Student: The target is a PIN domain-containing protein from Kocuria: MDLLLDRSVLLGVRTPERCPELAEVLRRHGHRRLFLPATVLGELLAERPDETLWAEQLELRFPGRVLPADAAVARAWGTLAATAAADPLAGLTAATALVHGLTVLTAEPGRYAGTGAPVLDASPARR

The starting minibinder is: NSNEILLKEFKKYLKRLIKRGATEEKMEKINPKLVFFTIDDEEFFKRAEEILKEAKEEWKKKRSQ

In silico complex, binder last:
Amino acid sequence: MDLLLDRSVLLGVRTPERCPELAEVLRRHGHRRLFLPATVLGELLAERPDETLWAEQLELRFPGRVLPADAAVARAWGTLAATAAADPLAGLTAATALVHGLTVLTAEPGRYAGTGAPVLDASPARR
Amino acid sequence: NSNEILLKEFKKYLKRLIKRGATEEKMEKINPKLVFFTIDDEEFFKRAEEILKEAKEEWKKKRSQ
Repeated sequence: MDLLLDRSVLLGVRTPERCPELAEVLRRHGHRRLFLPATVLGELLAERPDETLWAEQLELRFPGRVLPADAAVARAWGTLAATAAADPLAGLTAATALVHGLTVLTAEPGRYAGTGAPVLDASPARR
Repeated sequence: NSNEILLKEFKKYLKRLIKRGATEEKMEKINPKLVFFTIDDEEFFKRAEEILKEAKEEWKKKRSQ
């Protein structure tokens, strides 16, 4: 299965001392094709506005694998908006996964409840 | 080879930074281990560091013109 990485995974790799087990999860899935939703770049910059260089470097790490929020994704998102929680950015990530047949790798699986997107939990044994 | 694609994209990225007049602070903050956080391959990082070194030398040359 090919994976779509969300904001929680990318923030976790940025601060490995806070999420050391995340590196092992990514290594375990390193044989898979990994994708980013383009909207995650905006989520990361909203969280870390001084990290523009890092956001550019994510794009070069995933050449041809940063998936746009195009019309197909937008229509899928619109369909989810009536049933998804009031988190439109999670909805856009889920819509990207659904349109492209991807599984969302996330440390925040509850963000995608009710979206119908397949989810793989990257959180360590946090409970 | 996906590592060759990544090294090519890294080289292209560095050339774009130089063309756009990257500051010394930006050039010094480039860390291949943070850029390629999914890679665990010593030879890959040796090659990435060589690319970075060559780019920094080109960057210094353009600043002195």

All structures and binding outcomes here come from computation, not measurement.

In the binder, loop residue I30 only grazes target Q57. Is I30P harmful or helpful?

Tutor: Harmful, the predictions suggest. No reliable complex emerges. With so little contact to lose, proline may instead be distorting the loop.

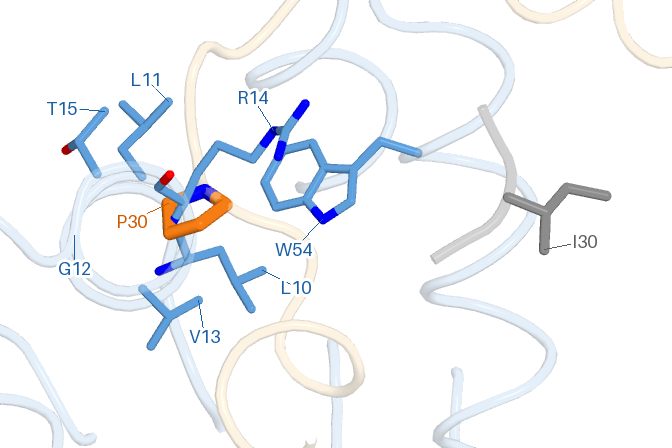
I30P overlaid on the earlier pose, with the old side chain gray, the new one orange and target residues, including V13, R14 and W54, blue. These views use one predicted model apiece and draw its polar contacts as dashes; the text counts only contacts that most of the models share.

Student: Y13, in the binder's first helix, hydrogen-bonds to target E56 and rests against Q57 and L60. Any binding penalty from Y13R?

Tutor: Yes, a predicted penalty, and the binder's placement becomes uncertain. Arginine could pair with E56, but probably cannot replace the ring's packing.

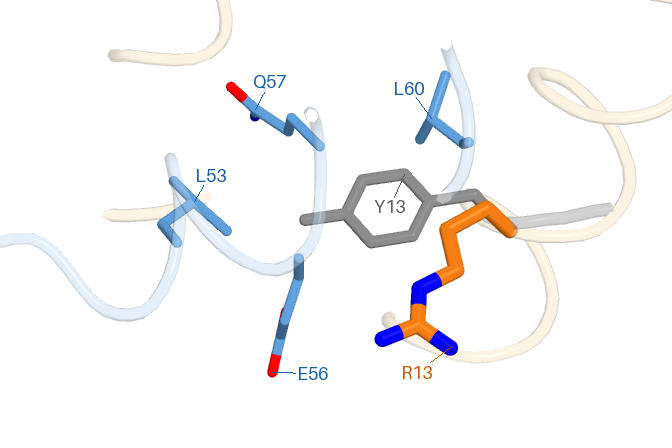
Y13R overlaid on the earlier pose, beside target L53, E56, Q57 and L60.

Student: R20, in the same helix, has no consistent target contact. Is R20K a gain-of-binding mutant?

Tutor: No, it is predicted to be neutral. Lysine finds no lasting partner either, and it keeps the positive charge. R20 stays.

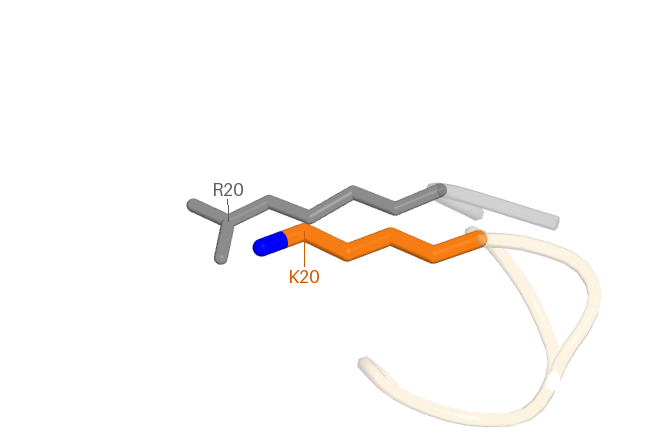
R20K, with no target residue near enough to draw.

Student: The binder's loop residue F36 lies against target L60. In which direction does F36M push binding?

Tutor: Downward, in the model, with no dependable pose. Methionine is hydrophobic too, but its flexible chain may be a poor substitute for a flat ring.

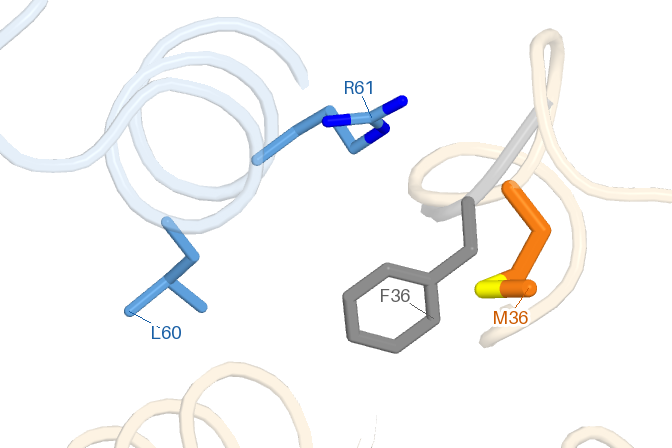
F36M beside target L60 and R61.

Student: Does F36V, at that same contact with L60, raise binding?

Tutor: It doesn't; it lowers predicted binding and leaves the complex uncertain. Valine may be too short to cover the surface that phenylalanine reaches.

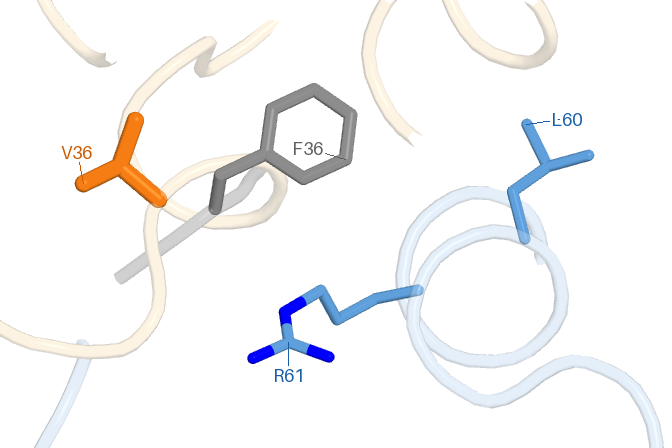
F36V beside target L60 and R61.

Student: Next door in the loop, V35 touches target Q57 and L60. Does V35Q give a stronger binder, a weaker one, or no change?

Tutor: A weaker one, by prediction, without a convincing docked arrangement. A longer, polar side chain probably fits poorly against the leucine.

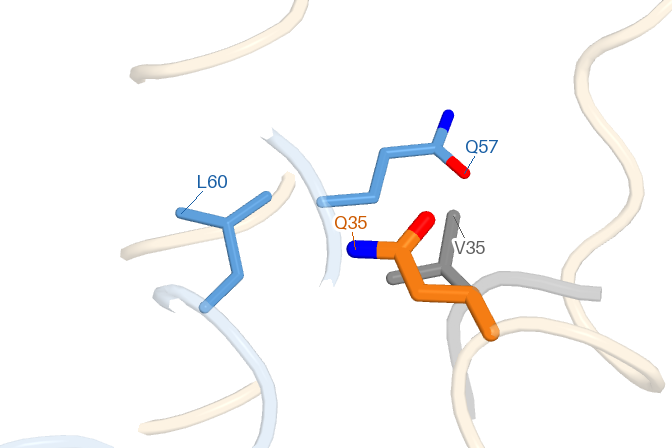
V35Q beside target Q57 and L60.

Student: L6, in the binder's first helix, leans on target R61 and P63. Does L6G hurt or help?

Tutor: It is expected to hurt, and no trustworthy pose results. Glycine removes the packing side chain and may also loosen the helix.

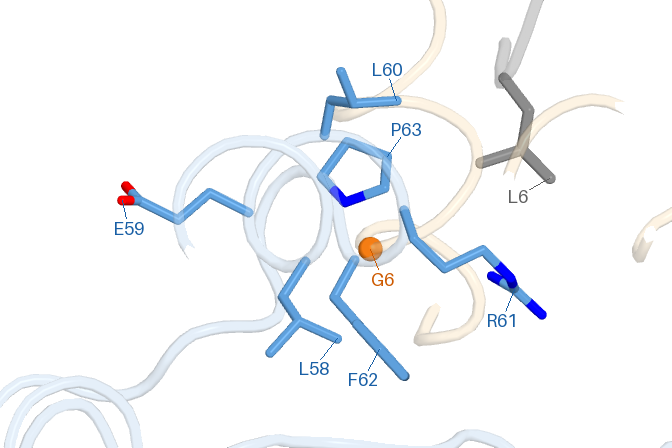
L6G overlaid on the earlier pose, with target residues L58 through P63.

Student: Back to binder V35, against target Q57 and L60. Is there a cost to V35D?

Tutor: Yes, computed binding falls, and the pose is unresolved. Burying a charge is likely costly, and together with V35Q this suggests a preference for a nonpolar side chain.

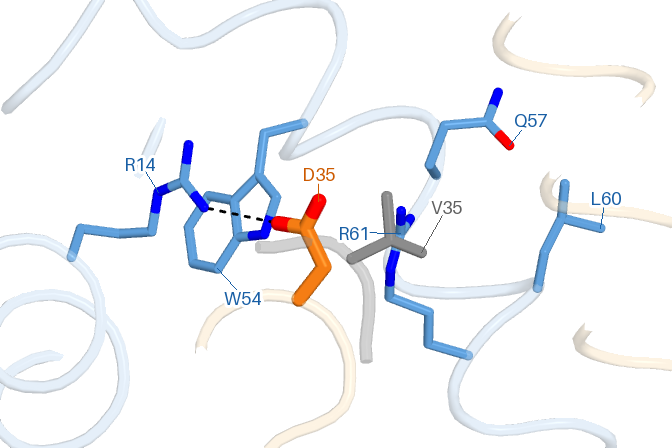
V35D with target R14, W54, Q57, L60 and R61.

Student: Should F36Y, which adds a hydroxyl to the ring touching target L60, count as a gain?

Tutor: No, modelled binding is about level. The tyrosine lies against target R61. Keeping an aromatic ring seems to preserve what methionine and valine lose, but the best design so far retains F36.

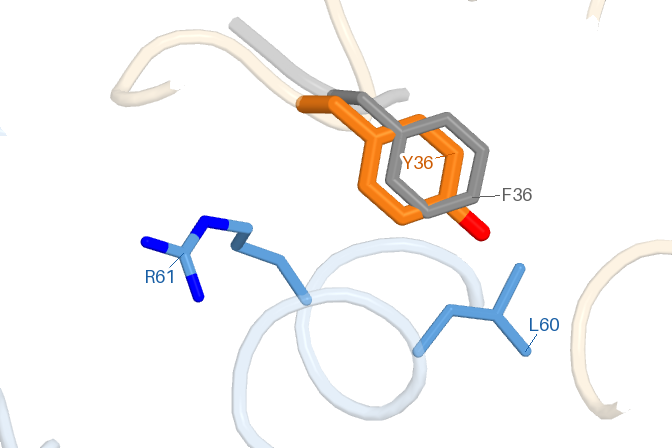
F36Y beside target L60 and R61.

Student: Which way does I30H move binding, given the isoleucine's faint contact with target Q57?

Tutor: Down, according to the prediction, with no clear binding mode. Histidine lacks proline's backbone restriction, so both losses may reflect a need for isoleucine to support the binder's own shape.

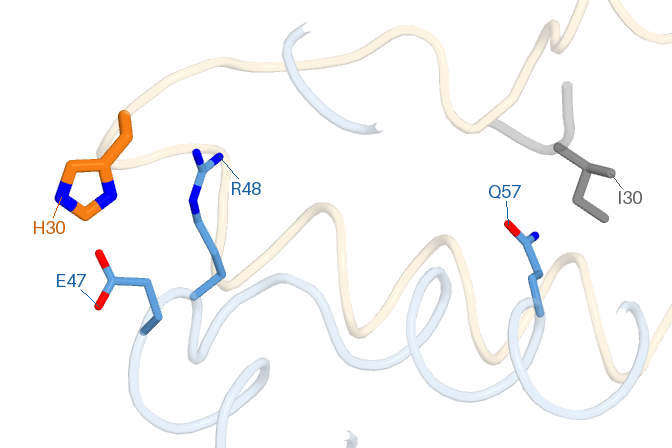
I30H overlaid on the earlier pose, with target E47, R48 and Q57.

Student: I30S puts a small polar residue at that same spot by Q57. Does it raise binding?

Tutor: No, it is predicted to lower it, again without a reliable pose. A structural role for I30 fits all three substitutions, though its target contacts don't explain them.

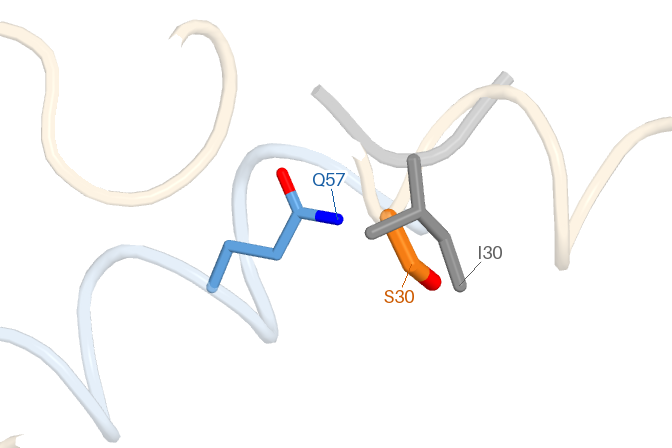
I30S overlaid on the earlier pose, beside target Q57.

Student: F36I replaces the ring on target L60 with a branched hydrophobic group. Stronger, weaker or unchanged?

Tutor: Weaker, as modelled, and the binder cannot be placed with confidence. Only tyrosine is tolerated among these replacements, so ring shape probably matters beyond hydrophobicity.

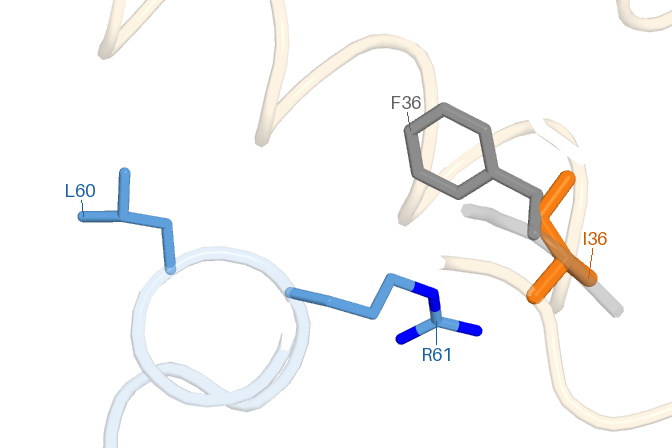
F36I beside target L60 and R61.

Student: K26, in the binder's second helix, just brushes target L53. Is K26E harmful or helpful?

Tutor: Helpful, the predictions indicate. E26 settles against L53, and binder F37 gains contact with target L5. Leucine offers no charge to pair with, so the reversal may act indirectly by adjusting how the helix and loop sit. This mutant becomes the best design so far.

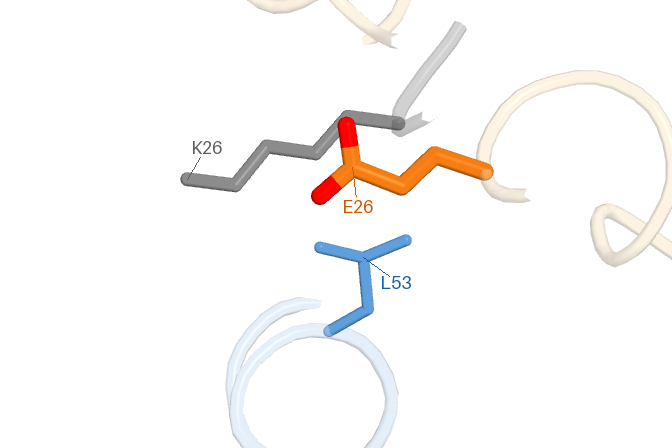
K26E beside target L53.

Student: With E26 in place, is there any penalty from L6Y, where leucine meets target R61 and P63?

Tutor: None; it's a predicted bonus. Tyrosine keeps both contacts and adds a hydrogen bond to R61, so it probably suits a site offering both packing and polar partners. Elsewhere, binder K29 hydrogen-bonds to the backbone of target D50, while binder L34 nestles against target W54 and bonds to it through its own backbone. L6Y is carried forward.

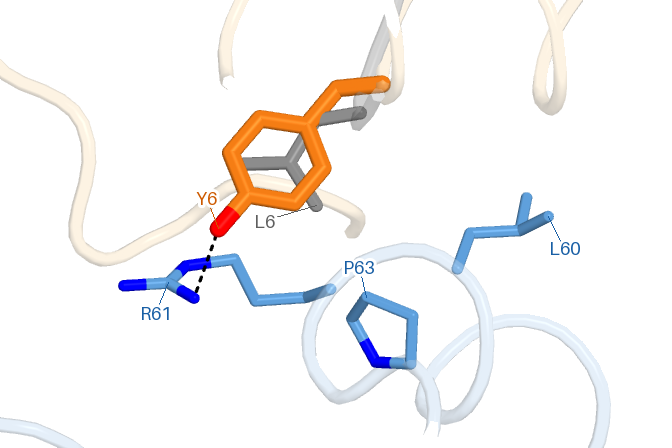
L6Y beside target L60, R61 and P63.

Student: In the L6Y+K26E design, loop residue F37 sits among target L5, L10, V13, L26, L58 and F62. Is F37Y a gain-of-binding mutant?

Tutor: No, it loses predicted binding. Y37 touches target V13 and R61, leaving the rest of the pocket, and the binder's K29 and L34 lose those contacts with D50 and W54. The likely cause is the cost of burying a hydroxyl among nonpolar side chains. F37 stays.

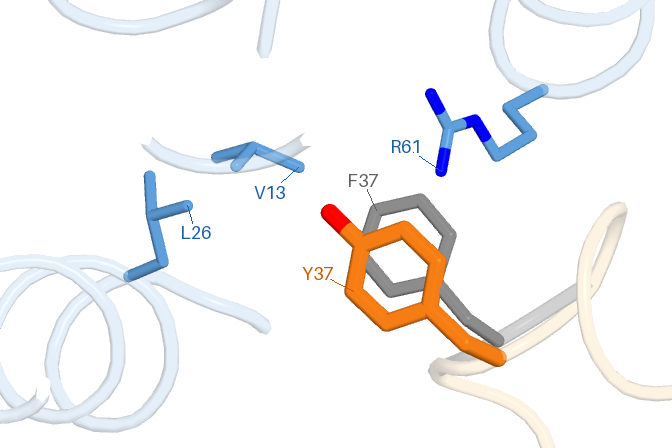
F37Y with the old binder overlaid on the new pose, beside target V13, L26 and R61.

Student: T38, in the binder's loop, touches target L34 and R61 and hydrogen-bonds to that arginine. In which direction does T38D push binding?

Tutor: Upward, by a large predicted margin, so it is kept. D38 forms a salt bridge with R61. That charge pairing presumably outweighs the losses elsewhere: binder K29's bond to target D50, binder F37's contact with target L10, and binder D40's salt bridge with target R27.

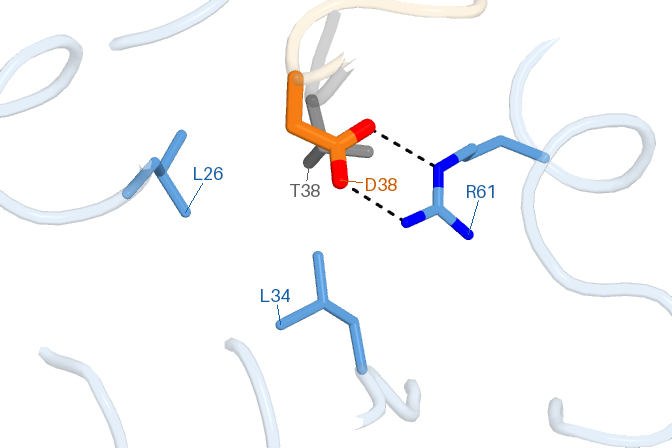
T38D beside target L26, L34 and R61.

Student: Which design is best overall?

Tutor: L6Y+K26E+T38D, which has a confidently modelled interface and is predicted to bind far better than the start: NSNEIYLKEFKKYLKRLIKRGATEEEMEKINPKLVFFDIDDEEFFKRAEEILKEAKEEWKKKRSQ

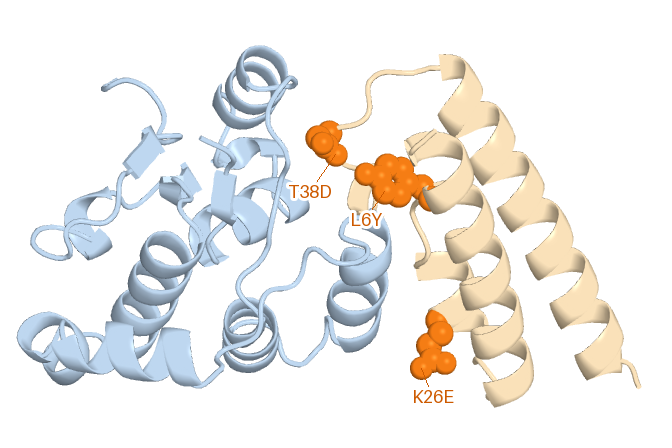
The final complex, with the target pale blue, the binder pale orange and side chains that differ from the start as orange spheres.

Student: What does this target want from a binder?

Tutor: The predictions favor a hydrophobic loop with polar partners around it. Binder F37 fills the pocket of target L5, V13, L26, L58 and F62. Beside it, nonpolar V35 and an aromatic residue at 36 cover the patch around target L60, while binder L34 meets target V13, R14 and W54.

Target R61 is best served by aspartate at binder position 38 and tyrosine at 6. Binder Y13 supplies a ring against target L60 and hydrogen bonds to E56 and Q57, and glutamate is favored over lysine at binder position 26. Binder R20 forms a salt bridge with target E56 in the final model, though no mutant isolates its value.

The predictions argue against a hydroxyl on the binder's ring at 37, polar residues at 35, nonaromatic residues at 36, glycine at 6 and arginine at 13. They also favor keeping I30, however little of the target it touches.